The target is Skt5p from Rhizophagus irregularis: MCNLGNCYRNGISVKKDYNKAFKLFKQSAEGGYSGGIMMLGYCYNNGIGTKIDKQKAFELYQNAANLGDNVAQNNLALMYEKGDGIAKDIDKAIYWYEKSAKQGYELAKNNLSNLQKKINNL

The starting design is a 68-residue minibinder: DEDDEDEEEEAMFAWLKRTAKAILAVVKQEPDDDFDEEEAKEVILLVFRRPMPDYPGAIEKIEAFLAQ

Predicted starting complex, target first:
Amino acid sequence: MCNLGNCYRNGISVKKDYNKAFKLFKQSAEGGYSGGIMMLGYCYNNGIGTKIDKQKAFELYQNAANLGDNVAQNNLALMYEKGDGIAKDIDKAIYWYEKSAKQGYELAKNNLSNLQKKINNL
Amino acid sequence: DEDDEDEEEEAMFAWLKRTAKAILAVVKQEPDDDFDEEEAKEVILLVFRRPMPDYPGAIEKIEAFLAQ
């Protein structure tokens, strides 16, 4: 039995649903909601309802991270660490991981620790 | 009551909840002829279920929250 009551709808196209999700996240981002901005960036990063555009994903993650979104701060740090769509910048990766970890985002604490170990060859 | 894994899942659930509420508020203010609020919940969950980071407990909680 479906817990959402209507969550089983035969014929829901994954591609059309991704397009609808992209539209919703874009509307939320235009309203200035940091979580919506982060989700729109996630869509560009992964090609959800749009073509992959890493530079746009970076710009949106940066915007959401500056607004204080801890998930966006971690994702921005990952992009700097890997040079994904932008120039690699380990100092900025550490900066954004620390911002996210200070908000209690444990994944960012782990990512920061792993990055520091790589730097120290530990 | 608190394990390290539970704290991470609670933090991710809090983020998912805040994010879903903000997105759904836009739907209520600017209704779209393409779908209603229930369809909006479904498409949001479709994207939330992608690995971002993988927190299955948080996904179960946001599914239950949106079903209310």

The site is largely helical. Target Phe25, Met38, Met39 and Tyr42 form a hydrophobic middle, with Asp17, Lys20 and Lys23 on one flank and Tyr105 and Glu106 on the other. The binder covers it with two helices and adjoining loops. All structures and binding outcomes here are computed predictions, not measurements. Each mutant is compared with the baseline, the best design up to that point.

## Mutant 1

W15M+V26S+P53Y gives a predicted loss. In the binder's first helix, Trp15 lies against target Met38, Met39 and Val71 and hydrogen-bonds to Asp69, whereas Met15 reaches only Val71. Ser26 gives up target Gln27 and Tyr33, and loop residue 53 trades Leu107 for Tyr42. Losing the indole is a plausible cause, though it is not isolated.

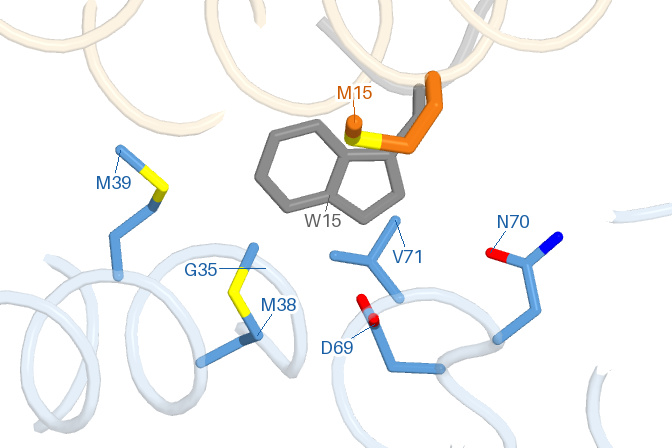
W15M near target Met38, Met39, Asp69 and Val71, with the old side chain gray, the new one orange and target residues blue. The close-ups each come from a single predicted structure, whose polar contacts are dashed; the description keeps to bonds found in a majority of the models.

## Mutant 2

With A22P, the modelled interaction gets much weaker. Ala22, in the first helix, rests against target Tyr33, and the mutant has no reliable bound structure. Proline lacks a backbone NH and can strain a helix, though any such cost may depend on the surrounding sequence.

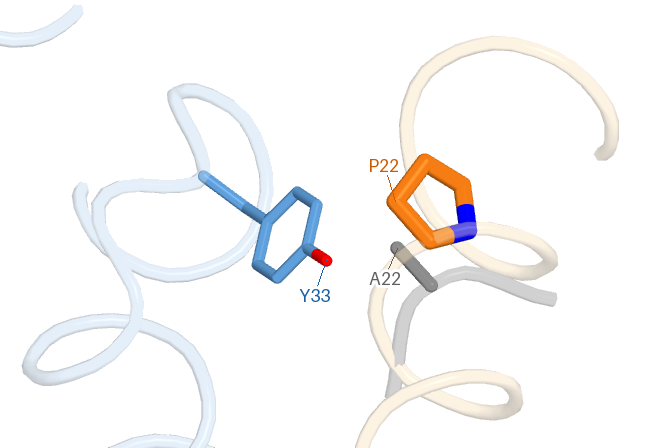
A22P beside target Tyr33.

## Mutant 3

D34Y+L46Y+Y55F is predicted to bind far worse. It removes the salt bridge from loop Asp34 to target Lys23, enlarges a second-helix leucine lying against Asp17 and Tyr18, and takes a hydroxyl from near Tyr105. No dependable complex emerges, so the effects cannot be separated.

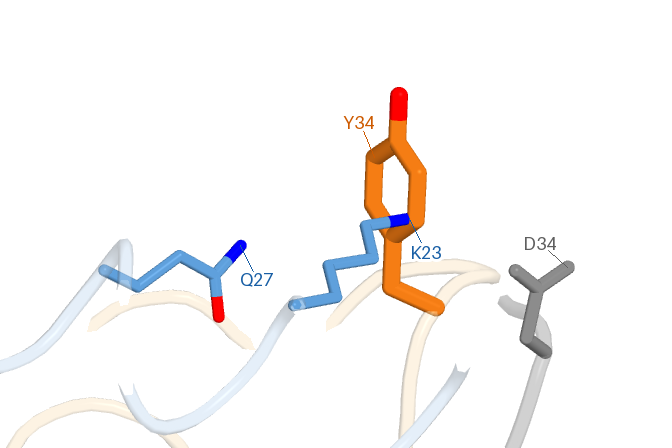
D34Y overlaid on the baseline's pose, near target Lys23 and Gln27.

## Mutant 4

T19V brings a large predicted loss. Binder Thr19 sits against target Gly35, and valine is nearly the same shape, with a methyl replacing the hydroxyl. The mutant cannot be placed with confidence, and the original contact does not explain why.

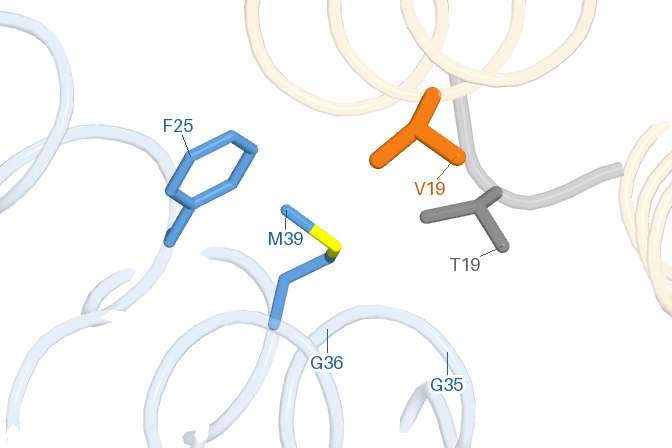
T19V near target Phe25, Gly35, Gly36 and Met39.

## Mutant 5

E8S+D32N+I44V leaves predicted binding about the same. Ser8 still touches target Glu106, and Val44, like isoleucine, only grazes Leu24 and Phe25. Asn32 loses the salt bridge to target Lys23, suggesting that this ion pair is dispensable.

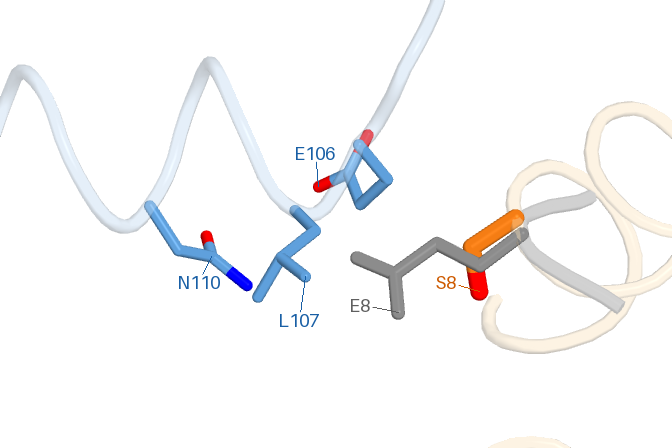
E8S near target Glu106, Leu107 and Asn110.

## Mutant 6

P51A produces a large predicted gain and becomes the baseline. Pro51, at the end of the second helix, makes a backbone hydrogen bond to target Tyr42. Ala51 instead nestles against that tyrosine, and the backbone of binder Arg50 takes up the hydrogen bond. Removing the proline ring probably lets this turn settle more comfortably, even though a few contacts lapse, including that of binder Met52 with target Met39.

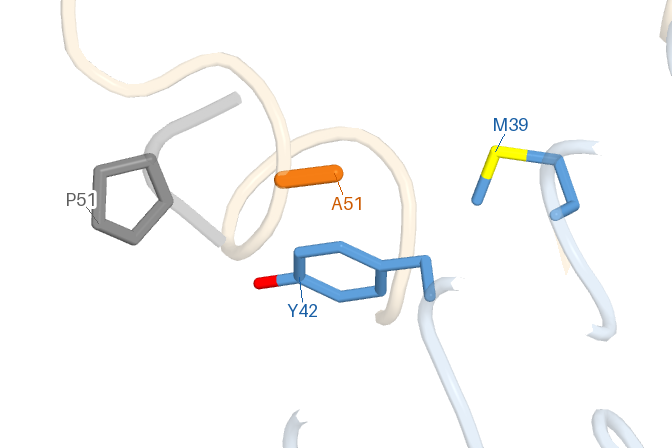
P51A near target Met39 and Tyr42, with the old binder overlaid on the new pose.

## Mutant 7

For V27I+D32A+E39Q, the prediction is essentially unchanged. The longer Ile27 reaches target Leu24, while Ala32 loses the salt bridge to Lys23. Gln39, in the second helix, gives up an ion pair with target Lys20 but also escapes the like charge of Asp17, so these effects may cancel.

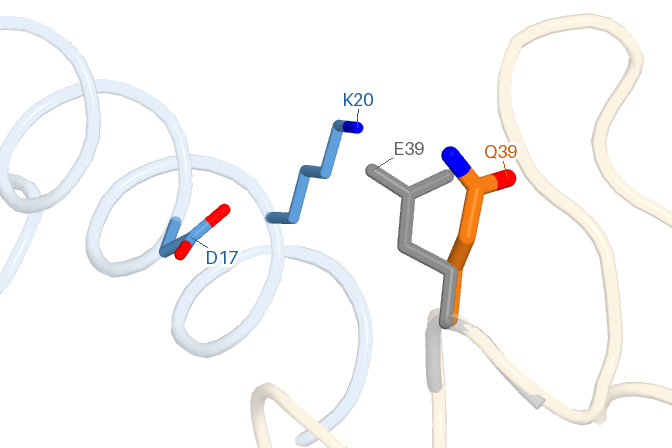
E39Q near target Asp17 and Lys20.

## Mutant 8

K21E+A22P+F35I makes the modelled interaction stronger, and all three mutations join P51A in the baseline. Position 21 has no lasting target contact, Pro22 keeps Tyr33, and loop Ile35 lies against Lys20 and Leu24 as phenylalanine did. Binder Ile44 and Phe48 now close onto target Phe25, which may account for the gain, but no single mutation can be credited. The proline that was so costly in mutant 2 is accommodated in this sequence.

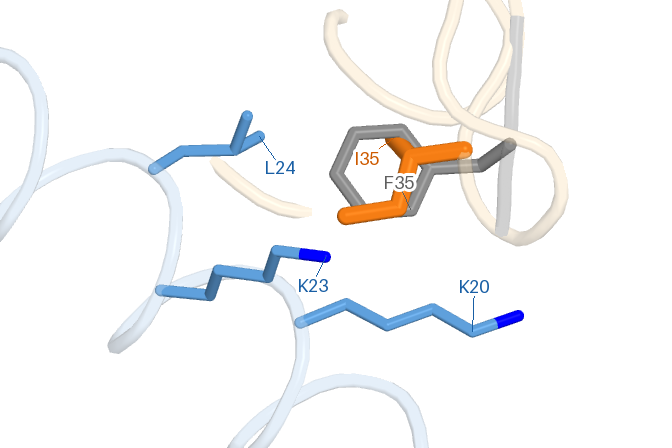
F35I near target Lys20, Lys23 and Leu24.

## Mutant 9

W15Y makes no real predicted difference, so Trp15 stays. Tyrosine loses target Met39 but keeps Met38, Val71 and the hydrogen bond to Asp69. An aromatic ring carrying a donor seems sufficient here, and the methionine of mutant 1 offers neither.

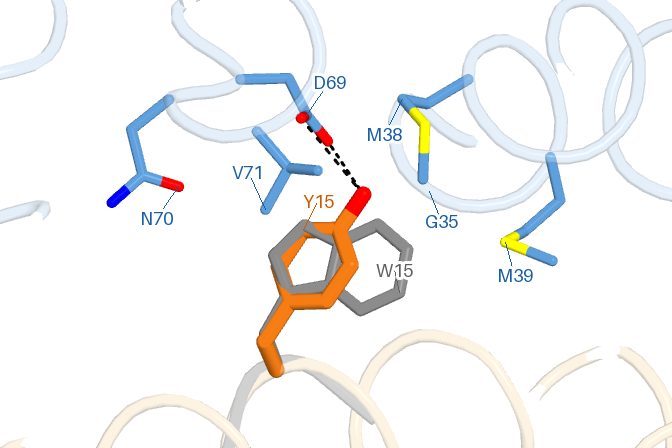
W15Y near target Met38, Met39, Asp69 and Val71.

## Mutant 10

I23T+I35W+R50F is predicted to bind worse. Thr23 adds a hydrogen bond to target Ser28 but puts a polar group beside Leu24 and Phe25, while Trp35 extends to Lys23. Phe50 loses the arginine's hydrogen bonds to target Tyr18 and Tyr42 and its contact with Ile48. That lost anchorage could outweigh the additions, although any of the mutations may contribute.

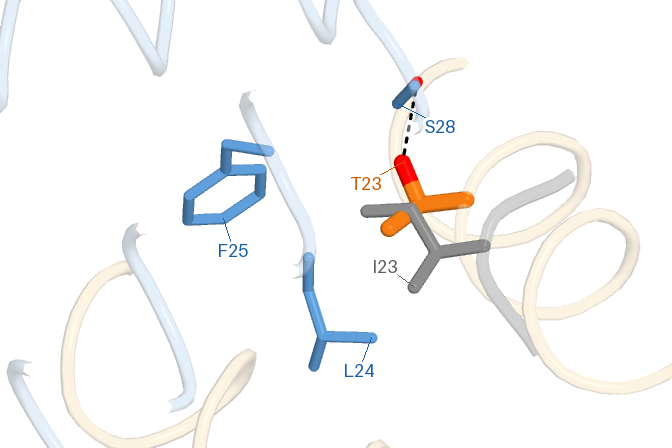
I23T near target Leu24, Phe25 and Ser28.

## Mutant 11

Predicted binding holds level with T19V+D33E+M52F. Val19 keeps target Gly35, and Glu33 stays clear of the interface. Loop Phe52 engages target Met39 and Val71, while binder Val47 loses Met39 and Ile48. The cost of T19V in mutant 4 therefore seems to depend on context, and the hydroxyl is not always needed.

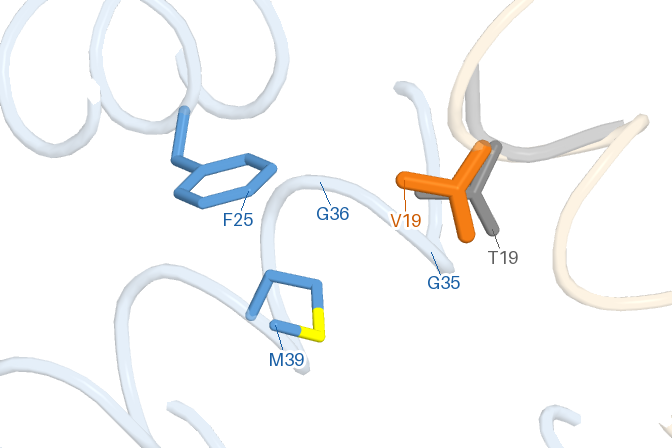
T19V near target Phe25, Gly35, Gly36 and Met39.

## Mutant 12

D54Q is neutral in the prediction. Either side chain merely brushes target Leu107, so the charge at this loop position appears to matter little.

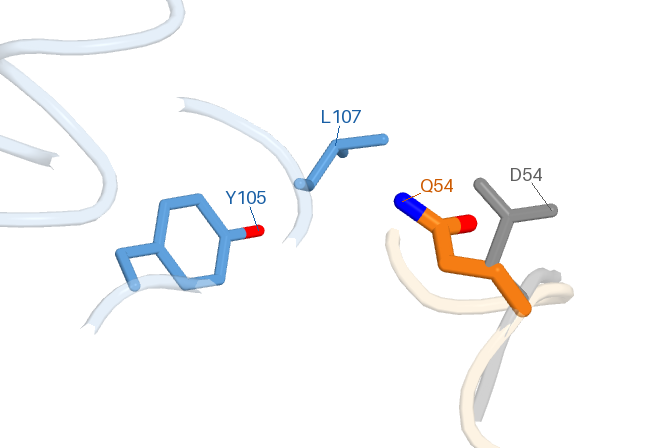
D54Q near target Tyr105 and Leu107.

## Mutant 13

M12K weakens the modelled interaction. Met12, in the first helix, lies against target Tyr105, and lysine keeps that contact and adds a hydrogen bond. Binder Glu8 also no longer sits near the like charge of Glu106. The contacts thus do not explain the loss, but partly burying a charge may cost more than the new bond returns.

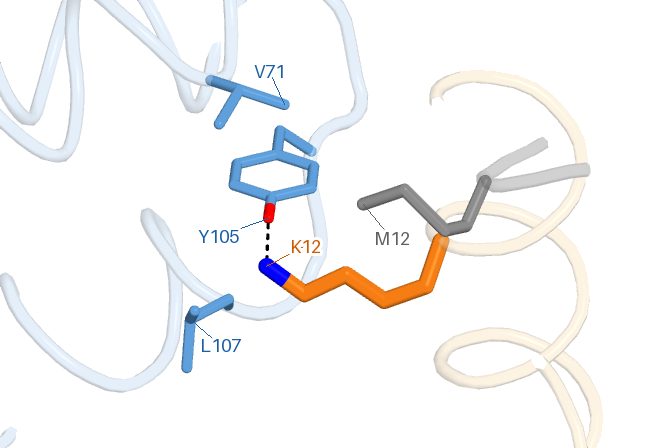
M12K near target Val71, Tyr105 and Leu107.

## Mutant 14

E8A+W15Y+D32S is predicted to bind about as well as the baseline. Ala8 touches target Glu106 without the charge repulsion, and Tyr15 again holds Asp69. Ser32 lets go of target Lys23, but binder Asp34 picks up the salt bridge, suggesting that the loop's acids can substitute for each other.

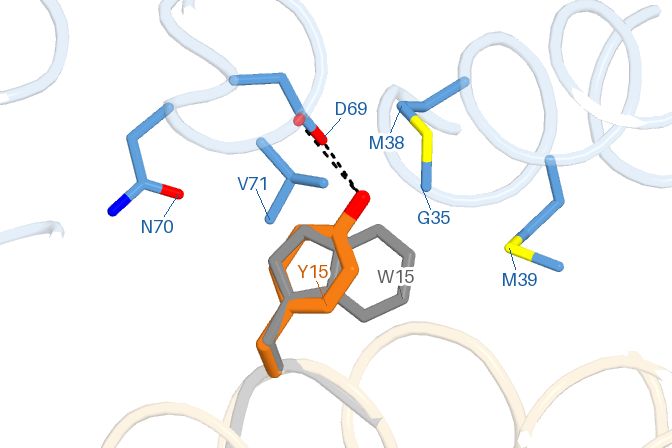
W15Y near target Met38, Met39, Asp69 and Val71.

## Mutant 15

A40L+R50D+D54E results in a predicted loss. Leu40 reaches target Leu24 from the second helix, and Glu54 remains peripheral. Asp50 hydrogen-bonds to target Tyr42 but no longer reaches Tyr18 or Ile48, and binder Val47 loses Met39. As in mutant 10, the arginine's long reach may be what is missing.

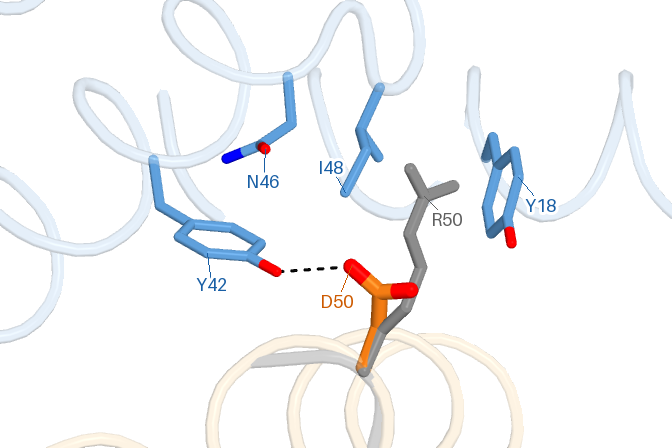
R50D near target Tyr18, Tyr42, Asn46 and Ile48.

## Mutant 16

M52F alone leaves the modelled interaction much as it was. Met52 only skims target Met38 and Val71, whereas phenylalanine sits firmly against Met39 and Val71. Binder Val47 loses Met39, as in mutant 11, so the ring seems to exchange one contact for another.

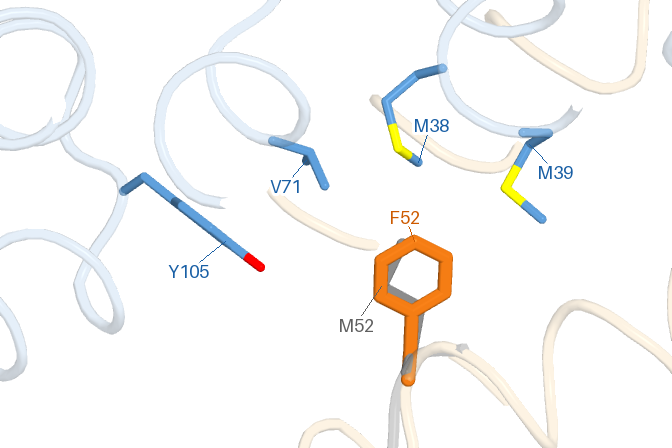
M52F near target Met38, Met39, Val71 and Tyr105.

## Mutant 17

With M12W+I35W+R50I comes a large predicted loss. Trp12 fails to hold target Tyr105, and Trp35 reaches no new partner. Ile50 touches Tyr42 but loses the arginine's hydrogen bonds and Ile48. Binder Ile44 also leaves target Phe25, and Val47 leaves Tyr18 and Ile48, suggesting a loosening at several points with no single cause established.

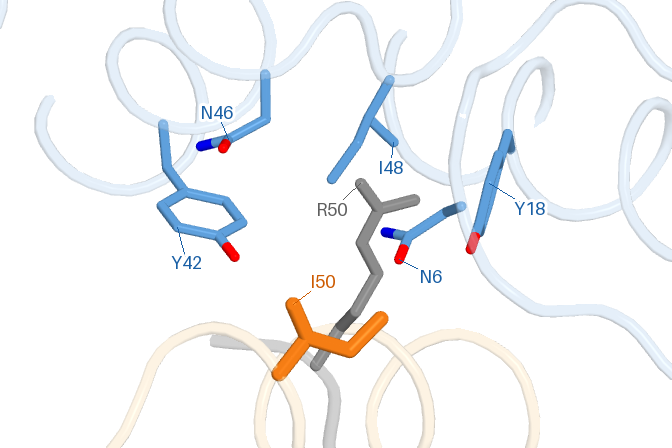
R50I near target Tyr18, Tyr42, Asn46 and Ile48.

## What the target favors

The best design is mutant 8, which carries K21E+A22P+F35I+P51A and is predicted, with a confidently modelled interface, to bind far better than the start: DEDDEDEEEEAMFAWLKRTAEPILAVVKQEPDDDIDEEEAKEVILLVFRRAMPDYPGAIEKIEAFLAQ

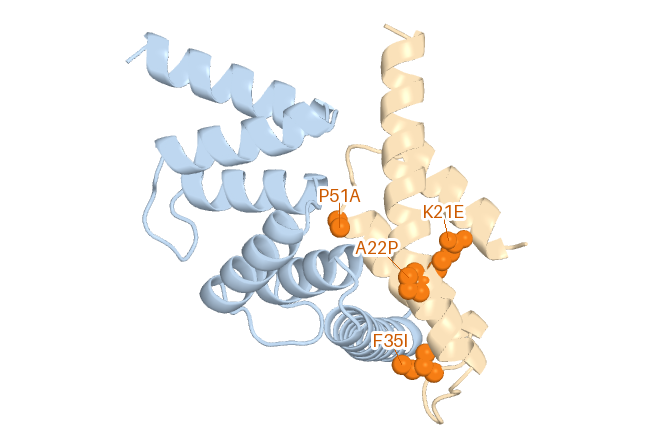
The final complex, with the target pale blue, the binder pale orange and side chains that differ from the start as orange spheres.

The predictions favor a hydrophobic center, with binder Ile23, Ile44, Val47 and Phe48 around target Phe25, and the last two also against Met39. The clearest single gain is alanine in place of proline at binder position 51, against target Tyr42. Beside it, Arg50 is worth keeping for its reach to target Tyr18 and Ile48: every replacement is predicted to bind worse, though always alongside other mutations.

In the first helix, the models favor an aromatic donor, tryptophan or tyrosine, at position 15 facing target Asp69, and methionine over lysine or, probably, tryptophan at position 12 against Tyr105. Binder positions 8, 32, 52 and 54 tolerate the changes tried, and neither extra bulk nor an extra hydrogen bond reliably helps. Tryptophan at 35 appears only in predicted losses. Pro22 and Val19 call for caution, since each is very costly in the starting design and is tolerated only in later combinations that include Ala51.